# Fitting a minibinder to a Fur family regulator

A phenylalanine juts from a helix of the target, offering a broad, oily ring amid charged side chains. The target is a Fur family transcriptional regulator from Cytophagales, and its partner here is a helical minibinder of 78 residues.

Target sequence: MLVYSELRQMLKDHGLRVTDCRLDVLSIFKASKHALTSRHLEDELTGYDRVTLFRTLNSFIENGVVHKIPDDSGIARYGICDEQCAPKDHHHDHVHFKCTDCGHVDCLPNYSVPHMDIPGYLIHETKMIMNGLCKSCYSK

Starting binder: GDFENFNEDFVDFLSFILSEEEFRIMKEAAKNDPEARRALEELQDLFEEWMKKGDDKEGKELVKLIKAFVKYVEKKQQ

Here is the predicted structure of the unmutated complex.
Amino acid sequence: MLVYSELRQMLKDHGLRVTDCRLDVLSIFKASKHALTSRHLEDELTGYDRVTLFRTLNSFIENGVVHKIPDDSGIARYGICDEQCAPKDHHHDHVHFKCTDCGHVDCLPNYSVPHMDIPGYLIHETKMIMNGLCKSCYSK
Amino acid sequence: GDFENFNEDFVDFLSFILSEEEFRIMKEAAKNDPEARRALEELQDLFEEWMKKGDDKEGKELVKLIKAFVKYVEKKQQ
Repeated sequence: MLVYSELRQMLKDHGLRVTDCRLDVLSIFKASKHALTSRHLEDELTGYDRVTLFRTLNSFIENGVVHKIPDDSGIARYGICDEQCAPKDHHHDHVHFKCTDCGHVDCLPNYSVPHMDIPGYLIHETKMIMNGLCKSCYSK
Repeated sequence: GDFENFNEDFVDFLSFILSEEEFRIMKEAAKNDPEARRALEELQDLFEEWMKKGDDKEGKELVKLIKAFVKYVEKKQQ
């Protein structure tokens, strides 16, 4: 059940004033199993122009509602930030998985990026994106 | 790289408003055409100003300007 009262509270918890566009974008992210592209947002939200959608998305990134997922294709993807993730323990970001068959990108919040100490290197951050077959494509 | 010294928010904006082909054209122009690179830097300045204080009308005008510039670069590369 999509209840806009929950979405309103989520926006307030992240320091964002509630607007119709923010609610609509957030509902798309909450309903999605996969990371979204700007194209997906445009296709789902035809009542908003690209400028409005861009500003909404950027405000979500700045306020920790969504995160940008690295991709070598040049097409940006975005995933909702899992509030169950525990930042106090200095865990790295979540593992992301790109399916080489269907092209979907999943955020796997229950899996941590492994910690590594490499002598002679100072590691500022570690990002992990795995490529393979998702559950759906693998079970075919 | 191609957009190496550009603001990442501006690069994201370009990728958001341009088609894949248009974005590729701008990447090549930024790398290989000093005039186009300089114009993109000016567009980046307008973008940054718009992000601070601009409204949606100004954002739409910025998009029109970027799209016109893309067409100019496309024509120049033919």

That ring is the target's Phe54, and the starting binder surrounds it with Phe13, Phe16, Phe47, Trp50 and Met51. Farther out, binder Asp12 pairs with target Lys68, and binder Lys60 with target Asp49. All structures and effects on binding here are computed, not measured.

Each step makes a few swaps in the parent, meaning the best binder so far.

## Step 1: Phe16 to Ile, Glu20 to Tyr, Trp50 to Phe, Gly54 to Phe

These swaps are predicted to destabilize the complex, so the parent stays. In it, Phe16 and Trp50 both lie against target Phe54, Glu20 rests on target Ile75, and binder Gly54 makes a backbone hydrogen bond to target Arg55. The variant has no reliable pose, but shrinking two central aromatics plausibly loosens the fit.

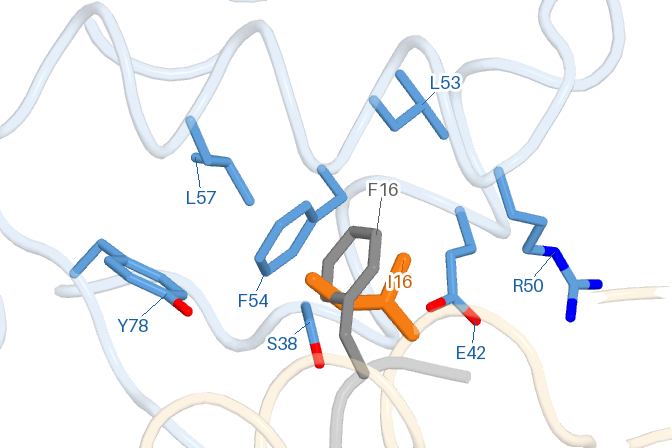
Phe16 to Ile near target Leu53 and Phe54, with the old side chain gray, the new one orange and target residues blue. The close-ups each come from a single predicted structure, whose polar contacts are dashed; the text goes by what most predictions agree on, which may be fewer bonds.

## Step 2: Glu20 to Ile, Asp55 to Asn

Predicted stability hardly moves, and the parent is kept. Ile20 gives up the glutamate's contact with target Ile75, which suggests that contact is dispensable. Binder position 55 only grazes target Arg55, charged or not.

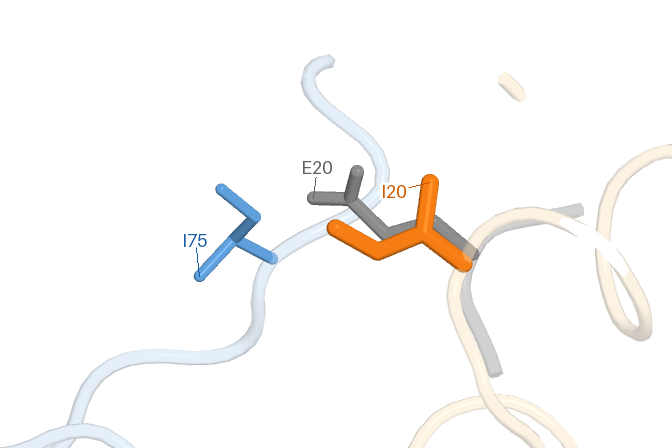
Glu20 to Ile beside target Ile75.

## Step 3: Lys60 to Arg, Lys67 to Asp

This pair is predicted to stabilize the complex and is carried forward. Arg60 keeps the salt bridge to target Asp49, while its larger head reaches target Val51 and hydrogen-bonds to Thr52. Lys67 sits near the target's equally positive Arg50, and Asp67 turns that repulsion into a salt bridge. Either swap could account for the gain, which comes despite some lost contacts, including Met51's with target Phe54.

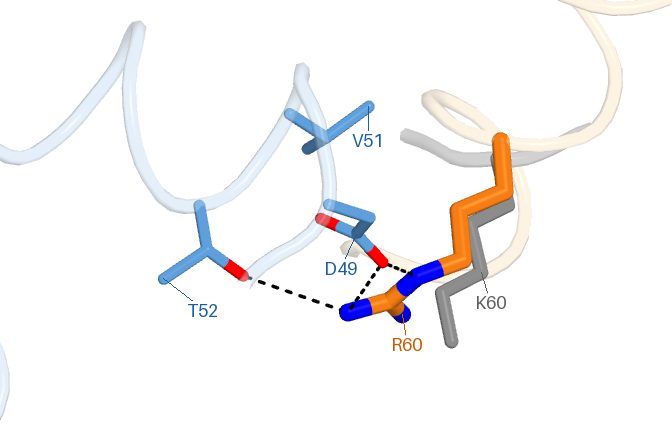
Lys60 to Arg with target Asp49, Val51 and Thr52.

## Step 4: Ile17 to Tyr, Asp56 to Ser

A large destabilization is predicted, and both swaps are dropped. The parent's Ile17 holds target Arg50 through packing and a backbone hydrogen bond, while Asp56 pairs with target Arg55. The variant cannot be placed with confidence. Tyrosine may be too bulky, and serine cannot supply the charge.

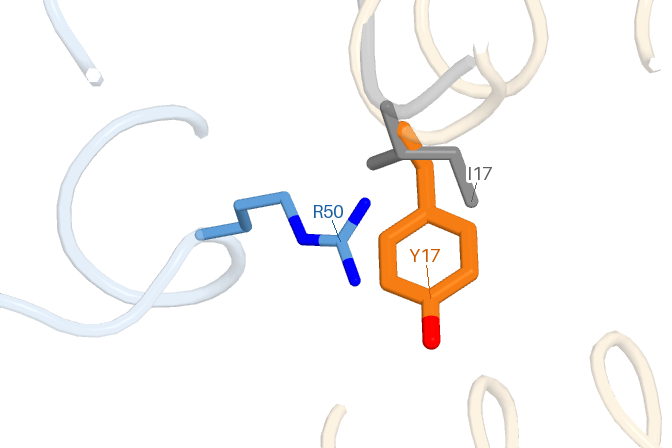
Ile17 to Tyr next to target Arg50.

## Step 5: Glu21 to Arg, Glu41 to Tyr

Together these are predicted to stabilize the complex, giving a new parent. Neither position has a lasting contact with the target before or after, so the contacts do not explain the gain.

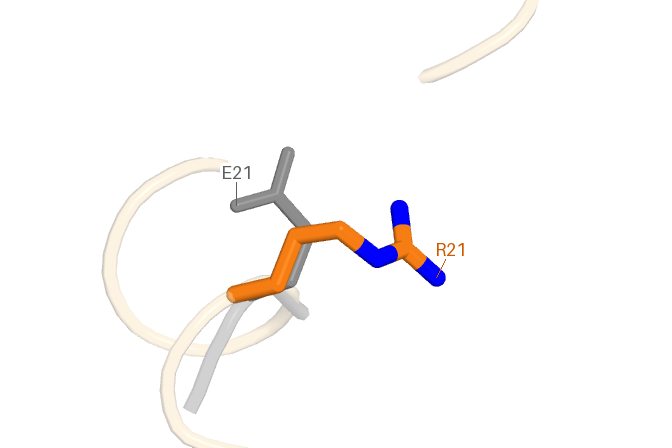
Glu21 to Arg, with no target residue near enough to draw.

## Step 6: Phe16 to Leu, Leu18 to Ile, Met51 to Tyr, Asp67 to Val

All four join the parent, as the set is predicted to stabilize the complex. Leu16 stays against target Ser38, Leu53 and Phe54, trading Leu57 and Tyr78 for Arg50 and a backbone hydrogen bond to Arg39. Tyr51 settles on target Phe54, which the methionine only brushes. Ile18 remains peripheral, and Val67 surrenders the salt bridge to target Arg50.

Elsewhere, binder Glu8 gains a salt bridge to target Lys68, and Lys27 a hydrogen bond to the backbone of target Ser73. A better overall seating may outweigh the lost charge pair, though no single swap can take the credit.

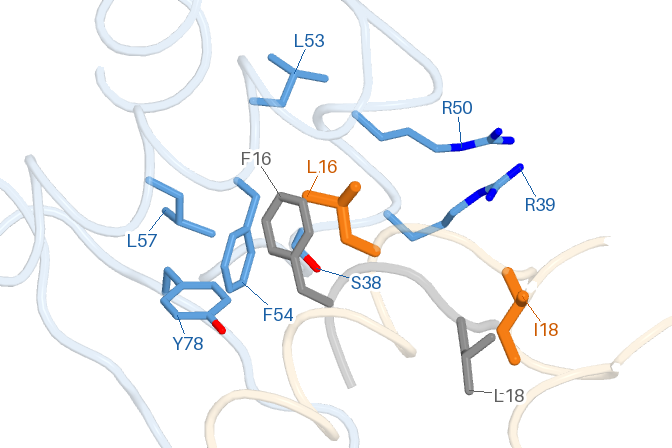
Phe16 to Leu and Leu18 to Ile among target Ser38, Arg39, Arg50, Leu53 and Phe54.

## Step 7: Glu20 to Arg, Tyr51 to Phe

The prediction is a strongly destabilized complex, so the parent stands. Phe51 still meets target Phe54, but Arg20 leaves target Ile75 and lands near the positive Arg77. Since step 2 tolerates losing Glu20, the new repulsion is a likely culprit, although the missing tyrosine hydroxyl may also matter.

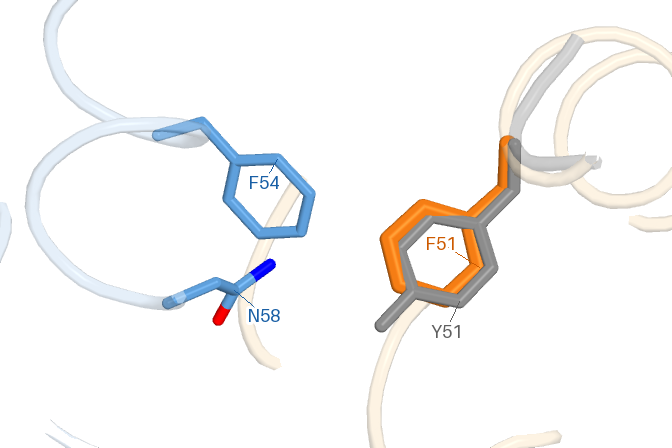
Tyr51 to Phe beside target Phe54 and Asn58.

## Step 8: Glu8 to Tyr, Ile17 to Leu

These two are predicted to destabilize the complex severely and are discarded. No trustworthy pose emerges. Tyrosine cannot reproduce Glu8's salt bridge to target Lys68, and leucine's different branching might disturb the backbone hydrogen bonds that Ile17 makes to target Arg39 and Arg50.

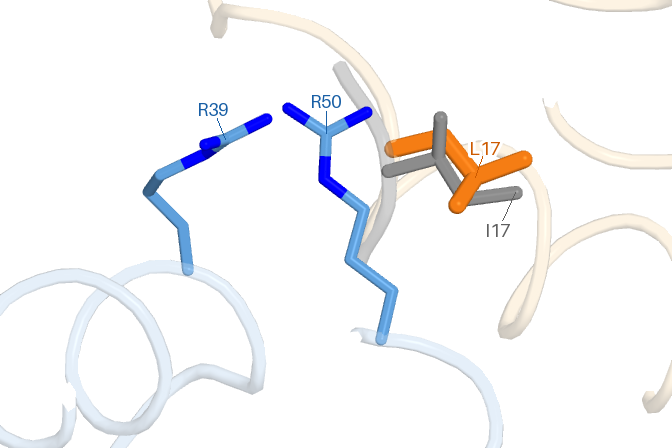
Ile17 to Leu with target Arg39 and Arg50.

## Step 9: Ser15 to Ala, Leu16 to Phe, Glu28 to Arg, Val67 to Glu

Predicted stability falls sharply, leaving the parent in place. Phe16 reaches target Leu57 again and Glu67 pairs with target Arg50, while positions 15 and 28 make little or no contact. However, the binder loses its links from Glu8, Ile17 and Lys27 to target Lys68, Arg39 and Ser73, respectively. The local gains seem to cost the wider fit.

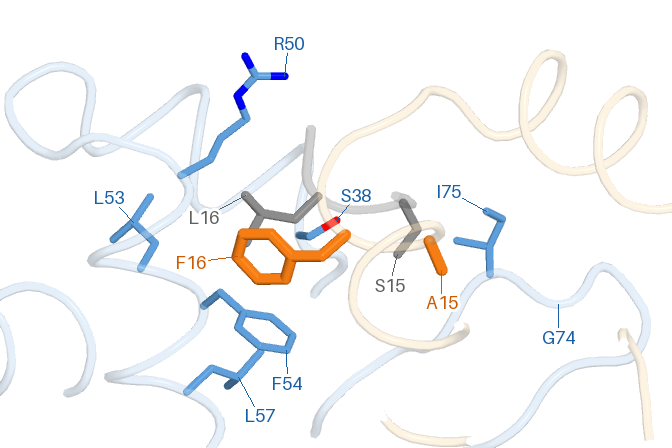
Leu16 to Phe and Ser15 to Ala near target Ser38, Phe54, Leu57 and Gly74.

## Step 10: Asp12 to Ile, Leu16 to Ile, Tyr51 to Asp, Asp56 to Gln

This set is predicted to destabilize the complex greatly and is not kept. Ile12 touches target Phe54 instead of pairing with Lys68, and Ile16 loses target Ser38 and Arg39. Asp51 abandons target Phe54 for a salt bridge to Arg55, while Gln56 gives up its own and turns toward target Asp49, Val51 and Thr52. The new contacts apparently cannot replace the original charge pairs and aromatic packing.

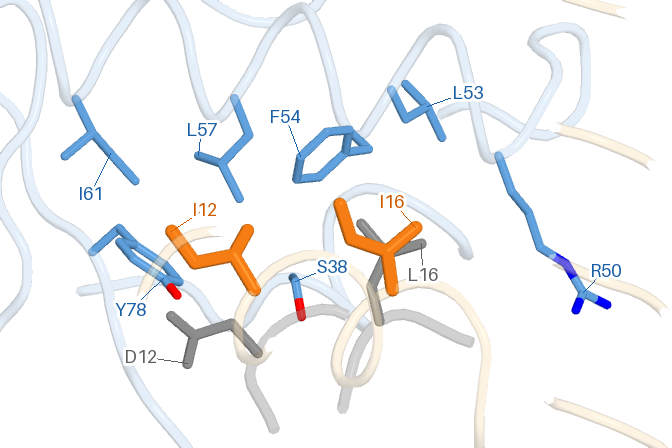
Leu16 to Ile and Asp12 to Ile around target Arg50, Leu53 and Phe54.

## Step 11: Asp2 to Met, Ile17 to His, Ile18 to Tyr, Asp56 to Gln

The modelled complex is heavily destabilized, and the parent carries on. The variant's pose is uncertain. Positions 2 and 18 have little or no contact in the parent, so suspicion falls on losing Ile17's grip on target Arg39 and Arg50, and Asp56's pairing with target Arg55.

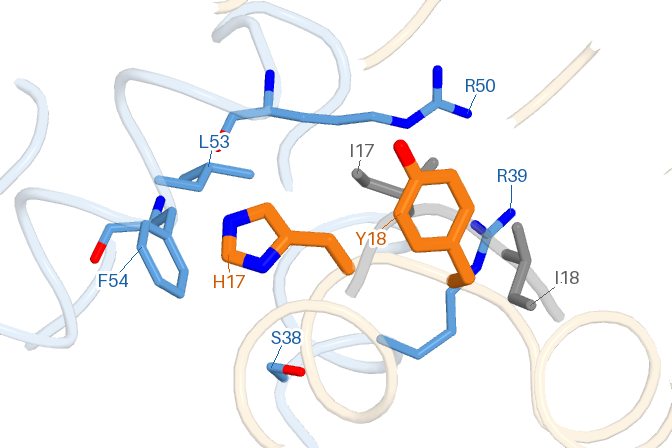
Ile17 to His and Ile18 to Tyr, laid onto the parent's pose near target Arg39 and Arg50.

## Step 12: Asp12 to Met, Glu20 to Lys

The pair is predicted to destabilize the complex by a wide margin and is set aside. Met12 finds target Phe54, Leu57 and Tyr78 but forfeits the salt bridge to Lys68. Lys20 leaves target Ile75 and scarcely reaches Arg39. Both swaps make the binder more positive, which probably suits this basic surface poorly.

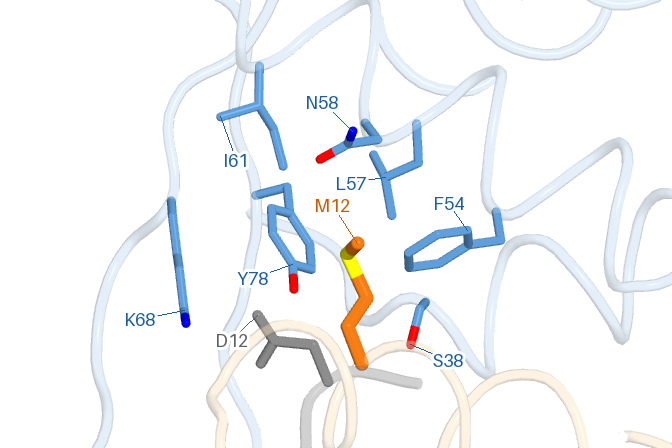
Asp12 to Met with target Phe54, Leu57, Lys68 and Tyr78.

## Step 13: Val11 to Ile, Ile18 to Met

The predicted effect is neutral, so the parent remains. Before and after, position 11 skims target Gly74 and position 18 skims target Arg39. These edge positions appear to accept similar hydrophobic residues, even though Leu16 loses touch with target Leu53.

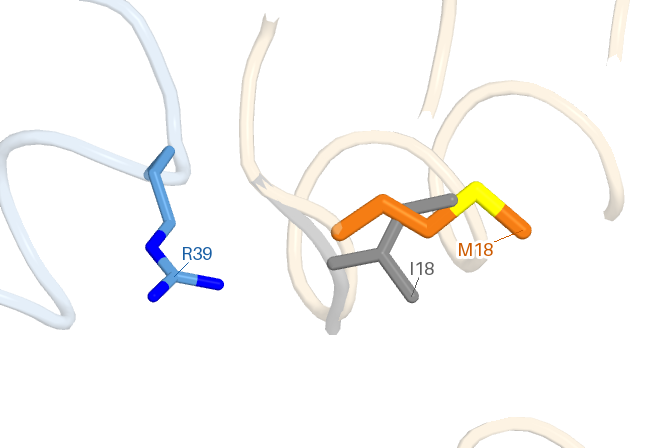
Ile18 to Met beside target Arg39.

## Step 14: Ile18 to Phe, Glu20 to Ala, Lys27 to Asn, Arg60 to His

Strong destabilization is predicted, and none of these is retained. In the parent, Lys27 hydrogen-bonds to the backbone of target Asp72 and Ser73, Glu20 lies on target Ile75, and Arg60 pairs with target Asp49. Shorter side chains may fall short of those partners, and Phe18 adds bulk at the edge, but without a dependable pose the cause stays open.

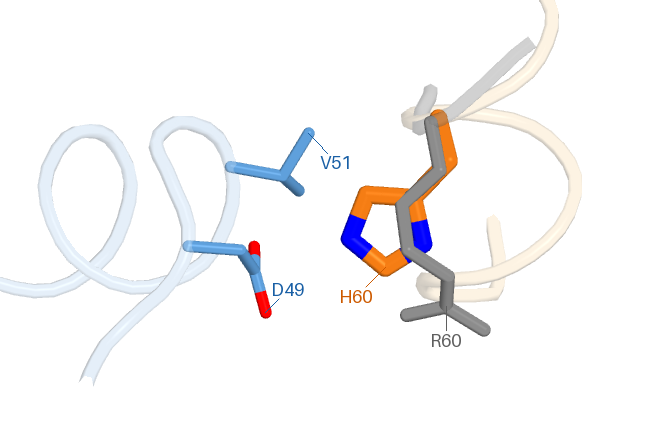
Arg60 to His near target Asp49 and Val51.

## Step 15: Leu16 to Ile, Ile17 to Tyr, Phe23 to Leu, Phe47 to Trp

These swaps are predicted to destabilize the complex drastically, so the parent is unchanged. All four alter packing residues: Leu16 and Phe47 on target Phe54, Ile17 on target Arg50, and Phe23 on target Gly74 and Ile75. No convincing pose results, which suggests that shape matters here as well as hydrophobicity.

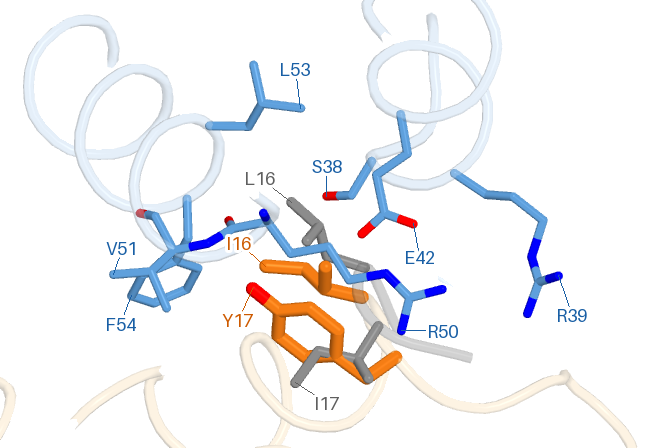
Leu16 to Ile and Ile17 to Tyr among target Arg39, Arg50, Leu53 and Phe54.

## Step 16: Asp55 to Gln, Arg60 to Gln

The complex is predicted to be about as stable as before, and the parent is retained. Gln60 replaces the salt bridge to target Asp49 with a hydrogen bond, so a neutral polar partner may be enough there. Binder position 55 stays on the fringe of target Arg55.

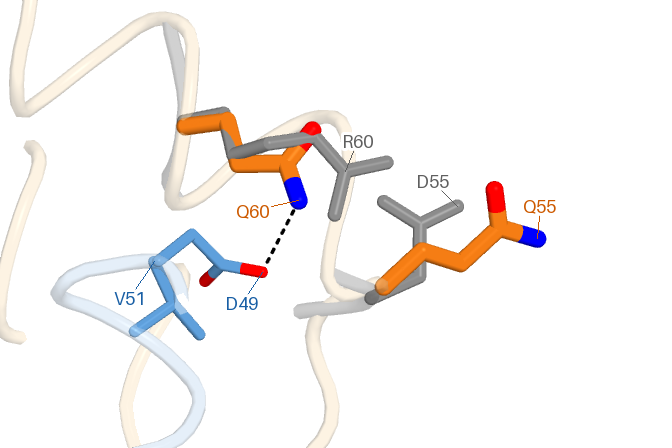
Arg60 to Gln and Asp55 to Gln, with target Asp49 and Val51.

## Step 17: Ile18 to Tyr, Asp56 to Asn

This pair is predicted to destabilize the complex and goes no further. Tyr18 still only brushes target Arg39. Asn56 touches target Val51 and hydrogen-bonds to Arg55, but the salt bridge is gone. Asparagine nearly matches aspartate in shape, so the lost charge is a plausible cause, though the tyrosine cannot be ruled out.

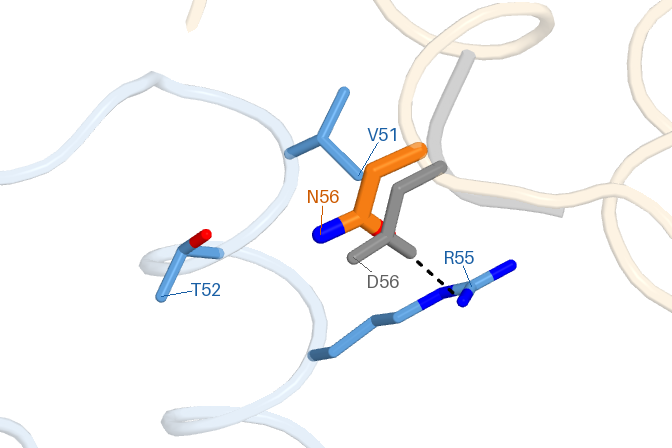
Asp56 to Asn beside target Val51, Thr52 and Arg55.

## Step 18: Phe23 to Ile, Phe47 to Ile

Computed stability drops steeply, and the parent keeps both rings. Phe23 covers target Gly74 and Ile75, and Phe47 meets target Phe54. The variant finds no clear pose, perhaps because short, branched isoleucines cannot fill the same space at the interface or within the binder.

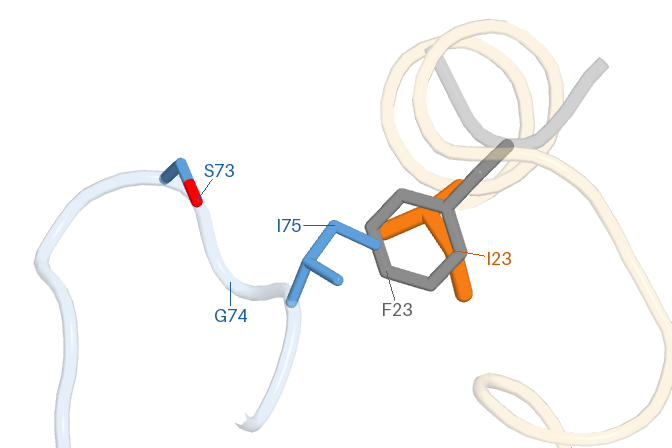
Phe23 to Ile near target Ser73, Gly74 and Ile75.

## Step 19: Asp12 to Tyr, Lys27 to Val

The two swaps are predicted to destabilize the complex substantially and are left behind. The pose is unresolved, but tyrosine lacks the charge to pair with target Lys68, and valine's side chain cannot hydrogen-bond to the backbone of target Asp72 and Ser73. Either loss could contribute.

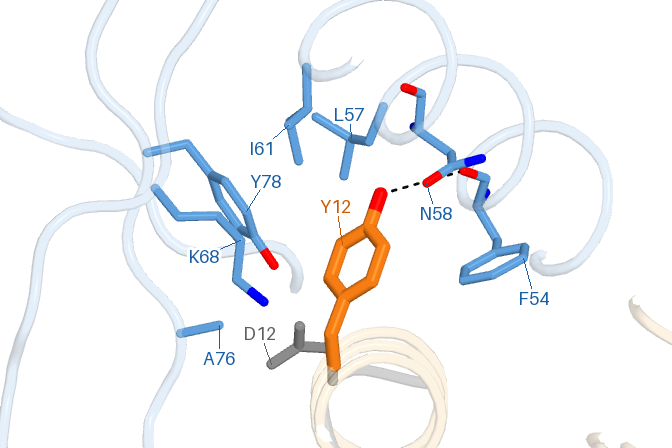
Asp12 to Tyr near target Phe54, Lys68 and Tyr78.

## The resulting binder

The best design comes from step 6 and is predicted to form a far more stable complex than the start. It carries Phe16 to Leu, Leu18 to Ile, Glu21 to Arg, Glu41 to Tyr, Met51 to Tyr, Lys60 to Arg and Lys67 to Val.

Final sequence: GDFENFNEDFVDFLSLIISEREFRIMKEAAKNDPEARRALYELQDLFEEWYKKGDDKEGRELVKLIVAFVKYVEKKQQ

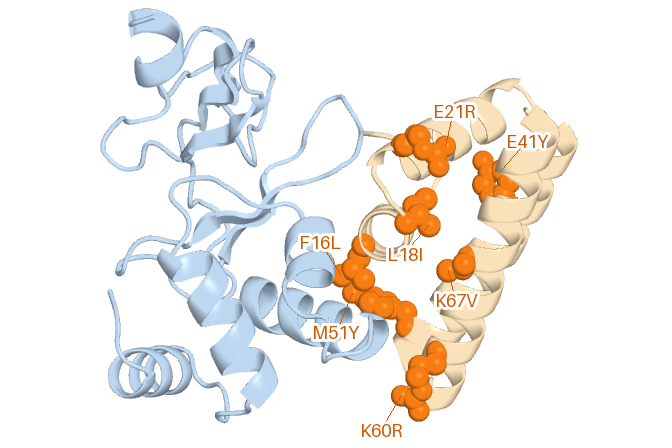
The final complex, with the target pale blue, the binder pale orange and side chains changed from the start as orange spheres.

## What this target wants

The predictions favor a closely fitted hydrophobic cluster around target Phe54, built from binder Phe13, Leu16, Phe47, Trp50 and Tyr51. Beside it, Ile17 and Val63 lie against target Arg50, while Phe23 and the long hydrogen-bond donor Lys27 hold the target loop from Asp72 to Ile75.

Around that core, they favor acids facing the target's bases: Glu8 and Asp12 for Lys68, and Asp56 for Arg55. Binder position 60 can meet target Asp49 with arginine or glutamine, and positions 11, 18 and 55 tolerate mild swaps.

Because swaps always come in groups, the warnings are inferences. The predictions argue against positive charge at binder position 20, removing the acids at 12 or 56, isoleucine at 16, and replacing Ile17, Phe23, Lys27 or Phe47.